Minibinder design against an EthD family reductase

The target is an EthD family reductase from Solirubrobacter, possibly a single domain of that protein.

Target sequence: MIRGIHIVVAQPPPGVSDAEFNRWYDAHLDEILSVKGFRSARRFQLEPVVGEAGLPHRFICVYETDGDPREAVAELERAGMGSRDSYADLKDSDAGALPLPEWWDQVQFASWNGQPLGEERHGPRA

Starting binder: DEIERLRELARAAFEDYQALRRIYLENKGKGSPEFNKAILEKTKAAYRDWRRIVEALHAAERAQ

Structure prediction before any mutation:
Amino acid sequence: MIRGIHIVVAQPPPGVSDAEFNRWYDAHLDEILSVKGFRSARRFQLEPVVGEAGLPHRFICVYETDGDPREAVAELERAGMGSRDSYADLKDSDAGALPLPEWWDQVQFASWNGQPLGEERHGPRA
Amino acid sequence: DEIERLRELARAAFEDYQALRRIYLENKGKGSPEFNKAILEKTKAAYRDWRRIVEALHAAERAQ
Repeated sequence: MIRGIHIVVAQPPPGVSDAEFNRWYDAHLDEILSVKGFRSARRFQLEPVVGEAGLPHRFICVYETDGDPREAVAELERAGMGSRDSYADLKDSDAGALPLPEWWDQVQFASWNGQPLGEERHGPRA
Repeated sequence: DEIERLRELARAAFEDYQALRRIYLENKGKGSPEFNKAILEKTKAAYRDWRRIVEALHAAERAQ
């Protein structure tokens, strides 16, 4: 099965430390990886190299999918995890034990699916 | 394989949690407060069970 990717860029909202944001995101990865079609996840902190100003996102998560990432995302949406609105219903003061931080609905996200365009290529080995 | 067993358990536990969460969300603000509170508590318990399995899975992966 040819693997695709689903990538999510994000950053904490104002007033939330990177450490607190990353702690939440680690638990969030476990939720995503329990959805059918998501094979693995790796998070990276982004650093600009060839500059453009104004990119707000400091973090990226790259998920590998089992086959078509559109199918994996559809499963994610069925699980109620595909949008901020789905999570809004979980932030209930009566529910206090659900693992959502107070600021979760203020997180800035963007995501893309990626299909492979060819075989993996390798550089020379040491 | 213990890791594969734990992955299957984690997936099943998450599906149970999602099913309860869906019932809670569909009935929030509509049904009796007693029913909604009971479903919420079951949803929380299912989430905790899932977290326990995930933590066991991570521990098994580290021991490998």

All structures and binding effects here are predictions from computer models, not measurements.

Round 1 tries R51H in the binder's second helix. The starting design has no reliable position on the target, so Arg51 has no known partners. Predicted affinity is essentially unchanged, and the replacement is dropped. The histidine version is just as hard to place.

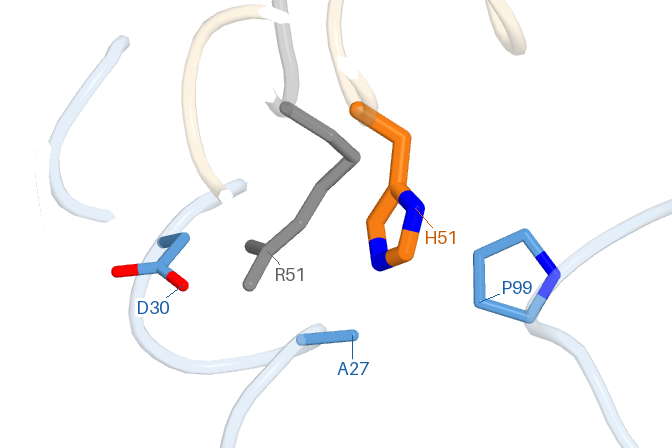
R51H near target Ala27, Asp30 and Pro99, with the old side chain gray, the new one orange and target residues blue. Only one of the repeated predictions is pictured each time, with dashes for its possible hydrogen bonds; the text follows the consensus of the predictions, so the two can differ.

Round 2 combines R21K+W50L, one replacement in each helix, at positions with no assignable contacts. The pair is predicted to diminish binding and is discarded. The binder still lacks a dependable placement, so contacts cannot explain the decline.

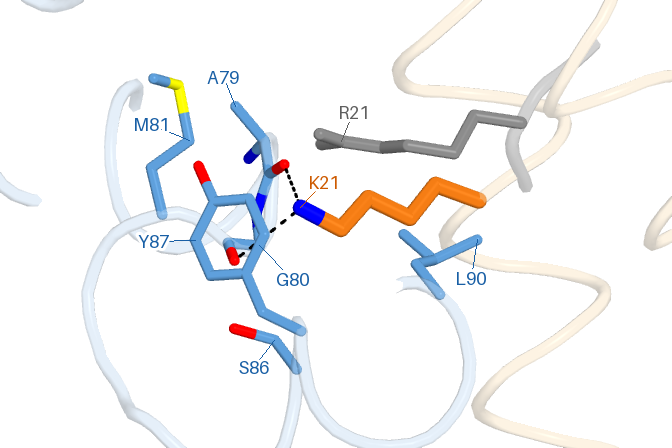
R21K with target Ala79, Gly80, Met81, Ser86, Tyr87 and Leu90.

In round 3, R21F+Y24Q replaces two first-helix residues of the starting design, whose partners are likewise unknown. The modelled interaction gets weaker, and neither replacement is kept. No settled arrangement emerges to suggest why.

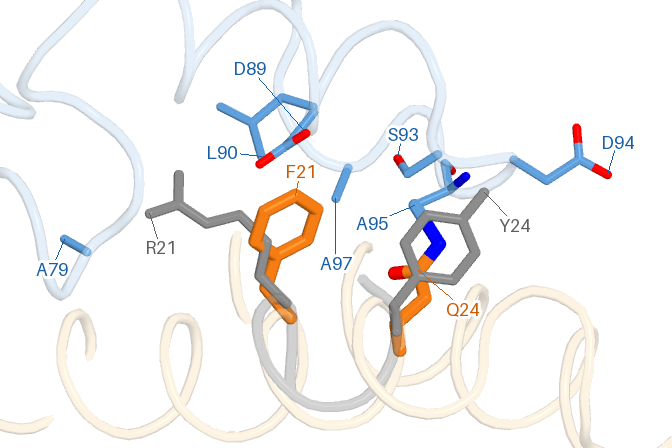
R21F+Y24Q with target Ala79, Leu90, Asp94, Ala95 and nearby residues.

Round 4 applies R21E+Y47F, again without known contacts for the old residues. Predicted affinity stays about level, so the starting design remains the best design so far. The variant does take up a defined position: Glu21 hydrogen-bonds to target Ser86 and the backbone of Ser83, while Phe47 rests against target Ala97 and Leu98. These contacts bring no clear advantage.

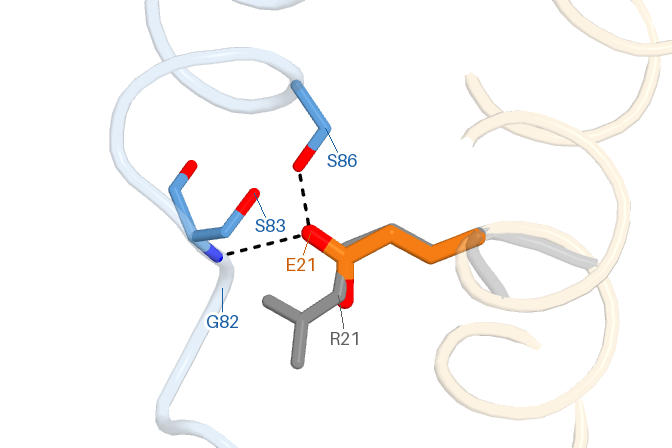
R21E with target Gly82, Ser83 and Ser86, the old binder overlaid on the new pose.

Round 5 tests T43A in the second helix, where Thr43 has no established partner. This replacement is predicted to boost binding and is carried forward. The binder now has a defined placement, yet Ala43 makes no lasting contact with the target. The benefit is probably indirect: alanine suits a helix better than β-branched threonine and may steady the binding face.

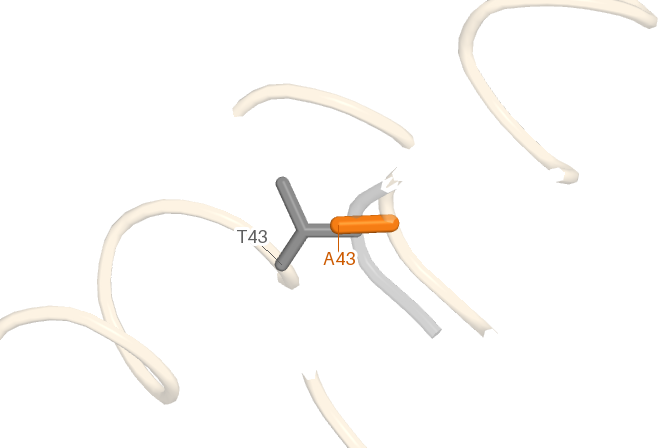
T43A, with no target residue close enough to be drawn.

Round 6 makes F14N+W50S. In the best design so far, Phe14 of the first helix lies against target Glu31, Ser34 and Met81, while Trp50 of the second covers target Asp30 and Glu31 and hydrogen-bonds to Ser34. Predicted affinity decreases sharply, and the pair is rejected. The binder can no longer be placed reliably. Small polar side chains probably cannot replace the surface buried by the two aromatics, though their separate shares are unknown.

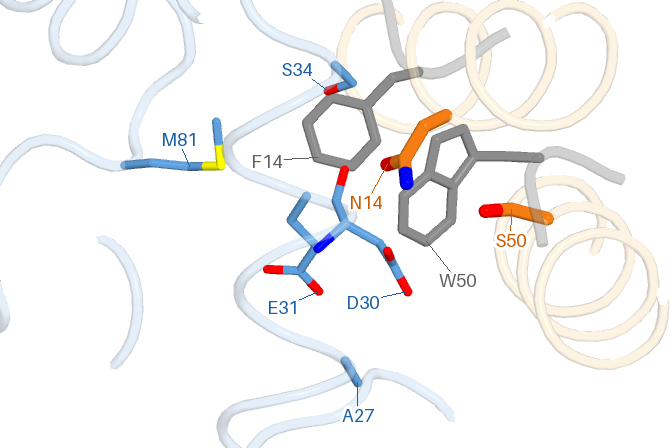
F14N+W50S with target Ala27, Asp30, Glu31, Ser34 and Met81.

Round 7 introduces V54L+E61R toward the end of the second helix. Val54 touches target Asp30, and Glu61 has no consistent partner. The modelled interaction gets much stronger, and both replacements are kept. Leu54 still meets Asp30, and Arg61 forms a salt bridge with it. The binder also shifts: its Arg11 gains a hydrogen bond to the backbone of target Phe38, and its Phe14 trades target Glu31 for Val35 and Ala79, while its Tyr17 and Arg21 lose contacts. A positive charge plausibly suits this acidic helix better than a negative one, but leucine's extra reach may also contribute.

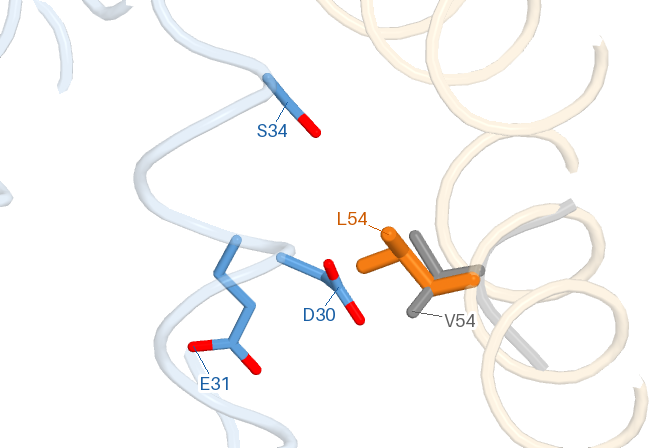
V54L with target Asp30, Glu31 and Ser34, the old binder overlaid on the new pose.

Round 8 tries Y47L+L57A, both in the second helix. Tyr47 sits against target Gly96 and hydrogen-bonds to the backbone of Ala97, and Leu57 leans on target Asp30. The pair is predicted to diminish binding greatly and is dropped. Leu47 reaches only Ala97, Ala57 has no stable contact, and binder Phe14 loses target Val35. Shrinking both side chains probably leaves the interface too loosely filled.

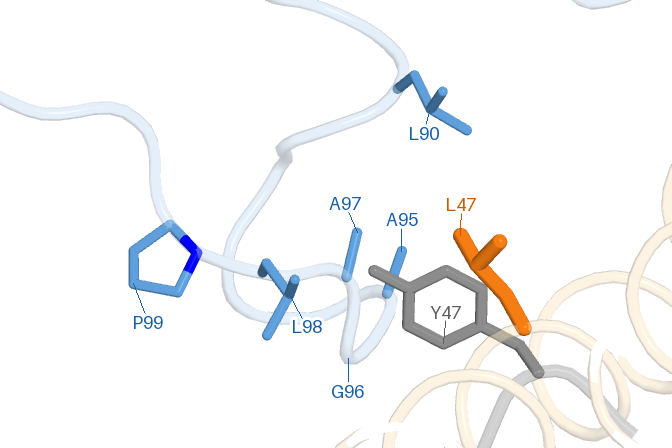
Y47L beside target Leu90 and the loop from Ala95 to Pro99.

Round 9 changes one residue with R51L. By now Arg51 forms a salt bridge with target Glu31 and lies alongside Pro99. Predicted affinity decreases steeply, so arginine stays. Leu51 only grazes target Ala97 and Leu98, and binder Arg11 loses its contact with target Ser34. Leucine apparently lacks the charge and length to serve both of arginine's partners. Histidine's neutral result in round 1 came before the binder had a defined placement.

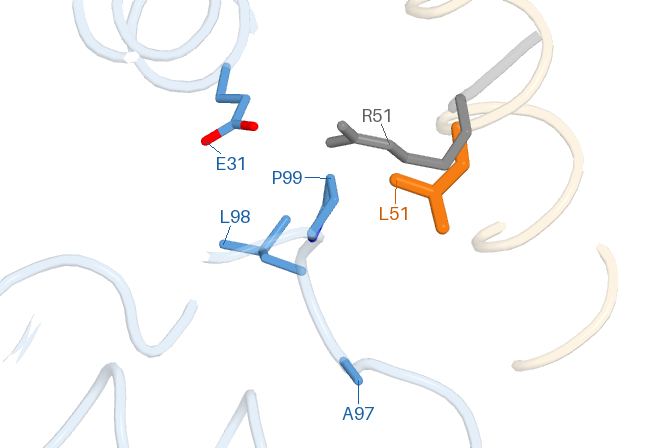
R51L with target Glu31, Ala97, Leu98 and Pro99.

In round 10, R51M+L54V replaces the same arginine, paired with target Glu31 and Pro99, and the leucine touching target Asp30. The modelled interaction gets far weaker, and the pair is discarded. Met51 finds no regular partner, while Val54 still touches Asp30. The binder shifts, undoing some of round 7's gains at its Arg11 and Phe14. Losing the salt bridge is a likely cause, as in round 9, although valine may share responsibility.

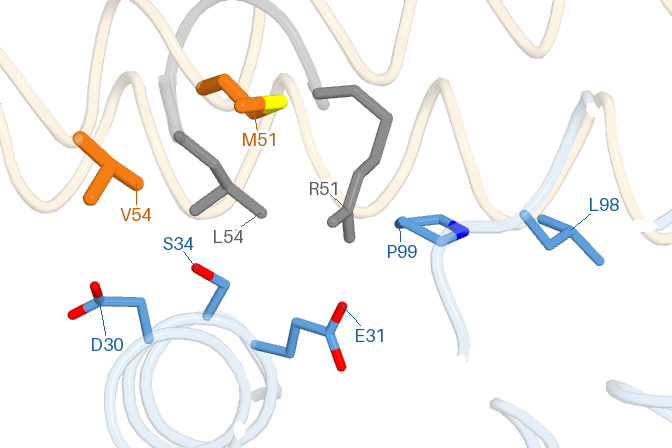
R51M+L54V with target Asp30, Glu31, Ser34, Leu98 and Pro99.

Round 11 tests K44Q+Y47F, where the second helix faces a target loop. Lys44 only brushes target Ala95, and Tyr47 meets Gly96 and hydrogen-bonds to the backbone of Ala97. Predicted affinity increases, making this the best design so far. Gln44 hydrogen-bonds to the backbone of target Asp94 and rests on Ala95, which binder Tyr17 now also reaches. Phe47 gives up the hydrogen bond but covers Gly96 and Ala97. A neutral amide and a nonpolar ring seem to suit the loop's exposed backbone and small side chains, though neither is tested alone.

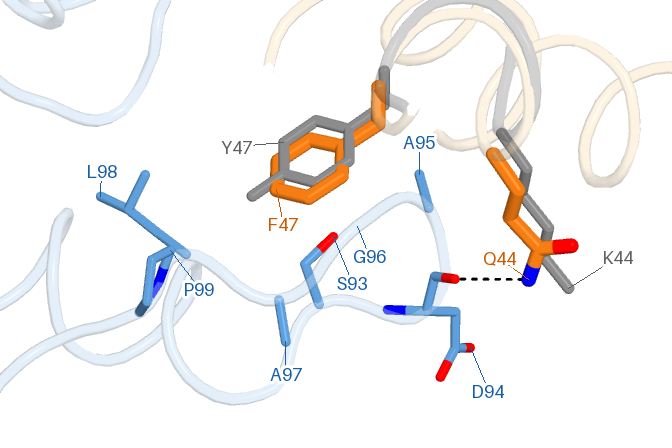
K44Q+Y47F along the target loop from Ser93 to Pro99.

Round 12 makes Q18V+R22N in the first helix. Gln18 touches target Ala79, and Arg22 has no persistent contact. Together they are predicted to diminish binding and are not retained. Val18 keeps Ala79, and Asn22 just skims target Arg78. The binder shifts, bringing its Glu15 near both Arg78 and the like-charged target Glu75. Its Tyr24 and Lys28 lose their bonds to target Asp94, and its Tyr17 leaves Ala95. This loosened hold on the loop may explain the decline.

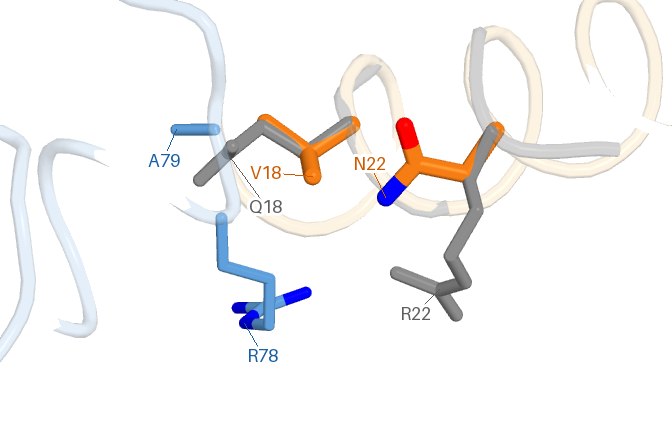
Q18V+R22N with target Arg78 and Ala79, the old binder overlaid on the new pose.

Round 13 takes Q18V alone, again replacing the glutamine against target Ala79. The modelled interaction holds about steady, and the best design so far is unchanged. Valine preserves that contact, while binder Arg22 comes close to the similarly charged target Arg78. The decline in round 12 therefore probably comes from R22N or from the combination.

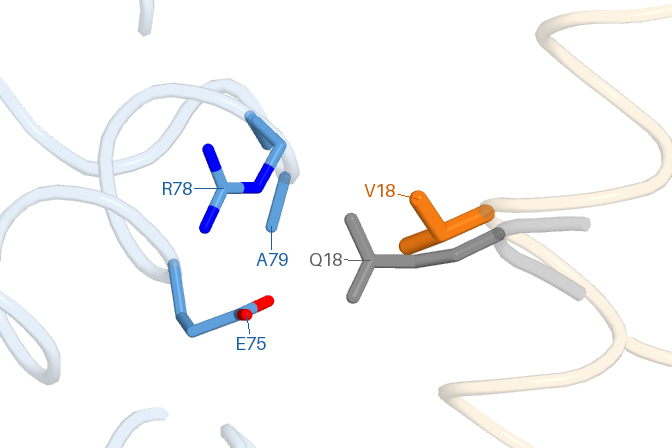
Q18V with target Glu75, Arg78 and Ala79.

Round 14 tries Q44E, replacing the glutamine that touches target Ala95 and hydrogen-bonds to the backbone of Asp94. Predicted affinity decreases greatly, and glutamine is retained. Glu44 still lies against both residues, but the hydrogen bond is gone. Binder Lys28 also loses its salt bridge to Asp94, and binder Tyr17 its contact with Ala95. Glutamate is nearly the same shape, so the likely problems are its inability to donate a hydrogen bond and its negative charge beside Asp94.

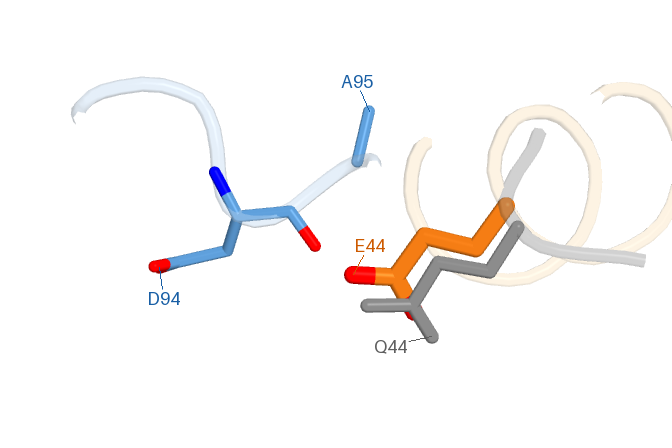
Q44E with target Asp94 and Ala95.

Round 15 combines Q18V+A19D. Gln18 rests on target Ala79, while Ala19 has no sustained contact. The modelled interaction gets stronger, and both replacements are carried forward. Asp19 forms a salt bridge with target Arg78, and Val18 touches Arg78 as well as Ala79. Binder Arg11 adds contacts with target Val35 and Lys36, although binder Arg7 loses a hydrogen bond and binder Glu15 approaches target Glu75. Since Q18V alone makes little difference, the new charge pair is the likely source of the gain, perhaps assisted by valine.

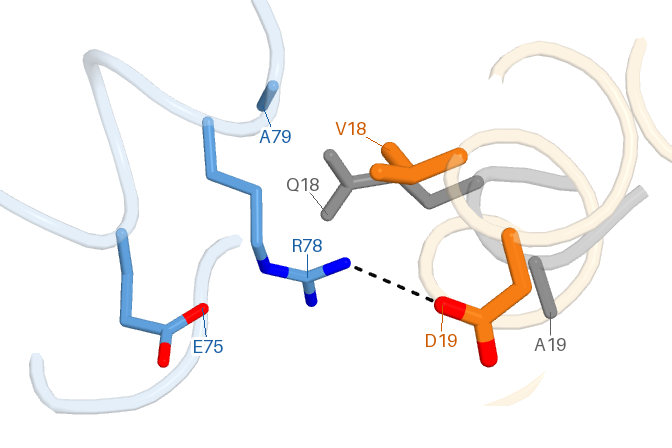
Q18V+A19D with target Glu75, Arg78 and Ala79.

Round 16 applies F14I+F47Y. Phe14 nestles among target Ser34, Val35, Ala79 and Met81, and Phe47 covers target Gly96, Ala97 and Leu98. The pair is predicted to diminish binding severely and is rejected. Ile14 retains only Ser34. Tyr47 regains the hydrogen bond to the Ala97 backbone but loses Leu98, and binder His58 picks up target Ala27 and Asp30. Isoleucine probably cannot span the site that phenylalanine fills, although tyrosine's part is not isolated.

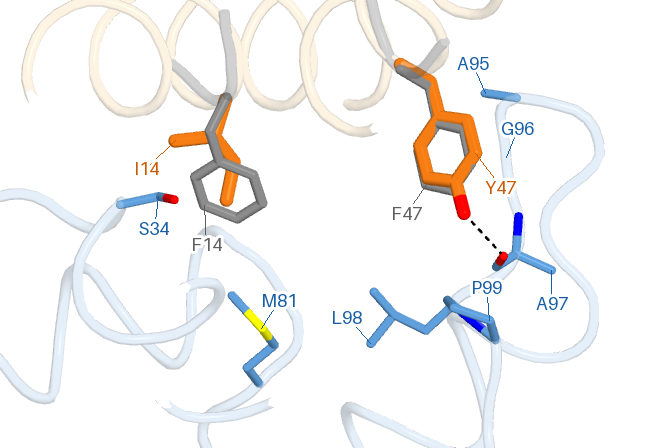
F14I+F47Y with target Ser34, Met81 and the loop from Ala95 to Pro99.

The best design overall is that of round 15, carrying Q18V+A19D+T43A+K44Q+Y47F+V54L+E61R. Its interface is modelled with confidence, and its predicted affinity is far higher than that of the start.

Final binder: DEIERLRELARAAFEDYVDLRRIYLENKGKGSPEFNKAILEKAQAAFRDWRRILEALHAARRAQ

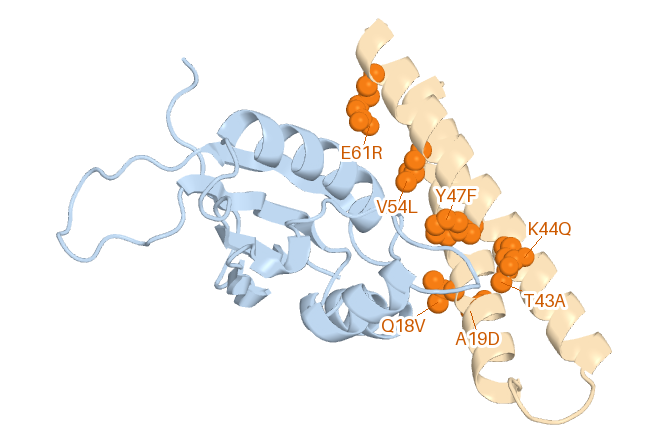
The whole final complex, target pale blue and binder pale orange, with side chains that differ from the start as orange spheres.

The predictions favor a binder with an aromatic center and matched charges around it. Binder Phe14 spans target Ser34, Val35, Ala79 and Met81, with binder Trp50 against Glu31, Ser34 and Leu98. Binder Arg51 and Arg61 answer the target's acidic Glu31 and Asp30, with leucines at binder positions 54 and 57 alongside. Target Arg78 appears to prefer acidic partners, supplied by binder Asp19 and Glu15, while binder Arg11 bonds to the target backbone around Val35.

Along the target loop from Asp94 to Leu98, the models favor a neutral hydrogen-bond donor at binder position 44 together with phenylalanine at 47, while binder Tyr24 and Lys28 hold Asp94. Alanine at binder position 43 seems to help indirectly. The clearest things to avoid are an acid at 44 and an uncharged, nonpolar residue at 51. Shrinking the aromatics at 14, 47 or 50 also looks unfavorable, though each is tested only alongside another replacement.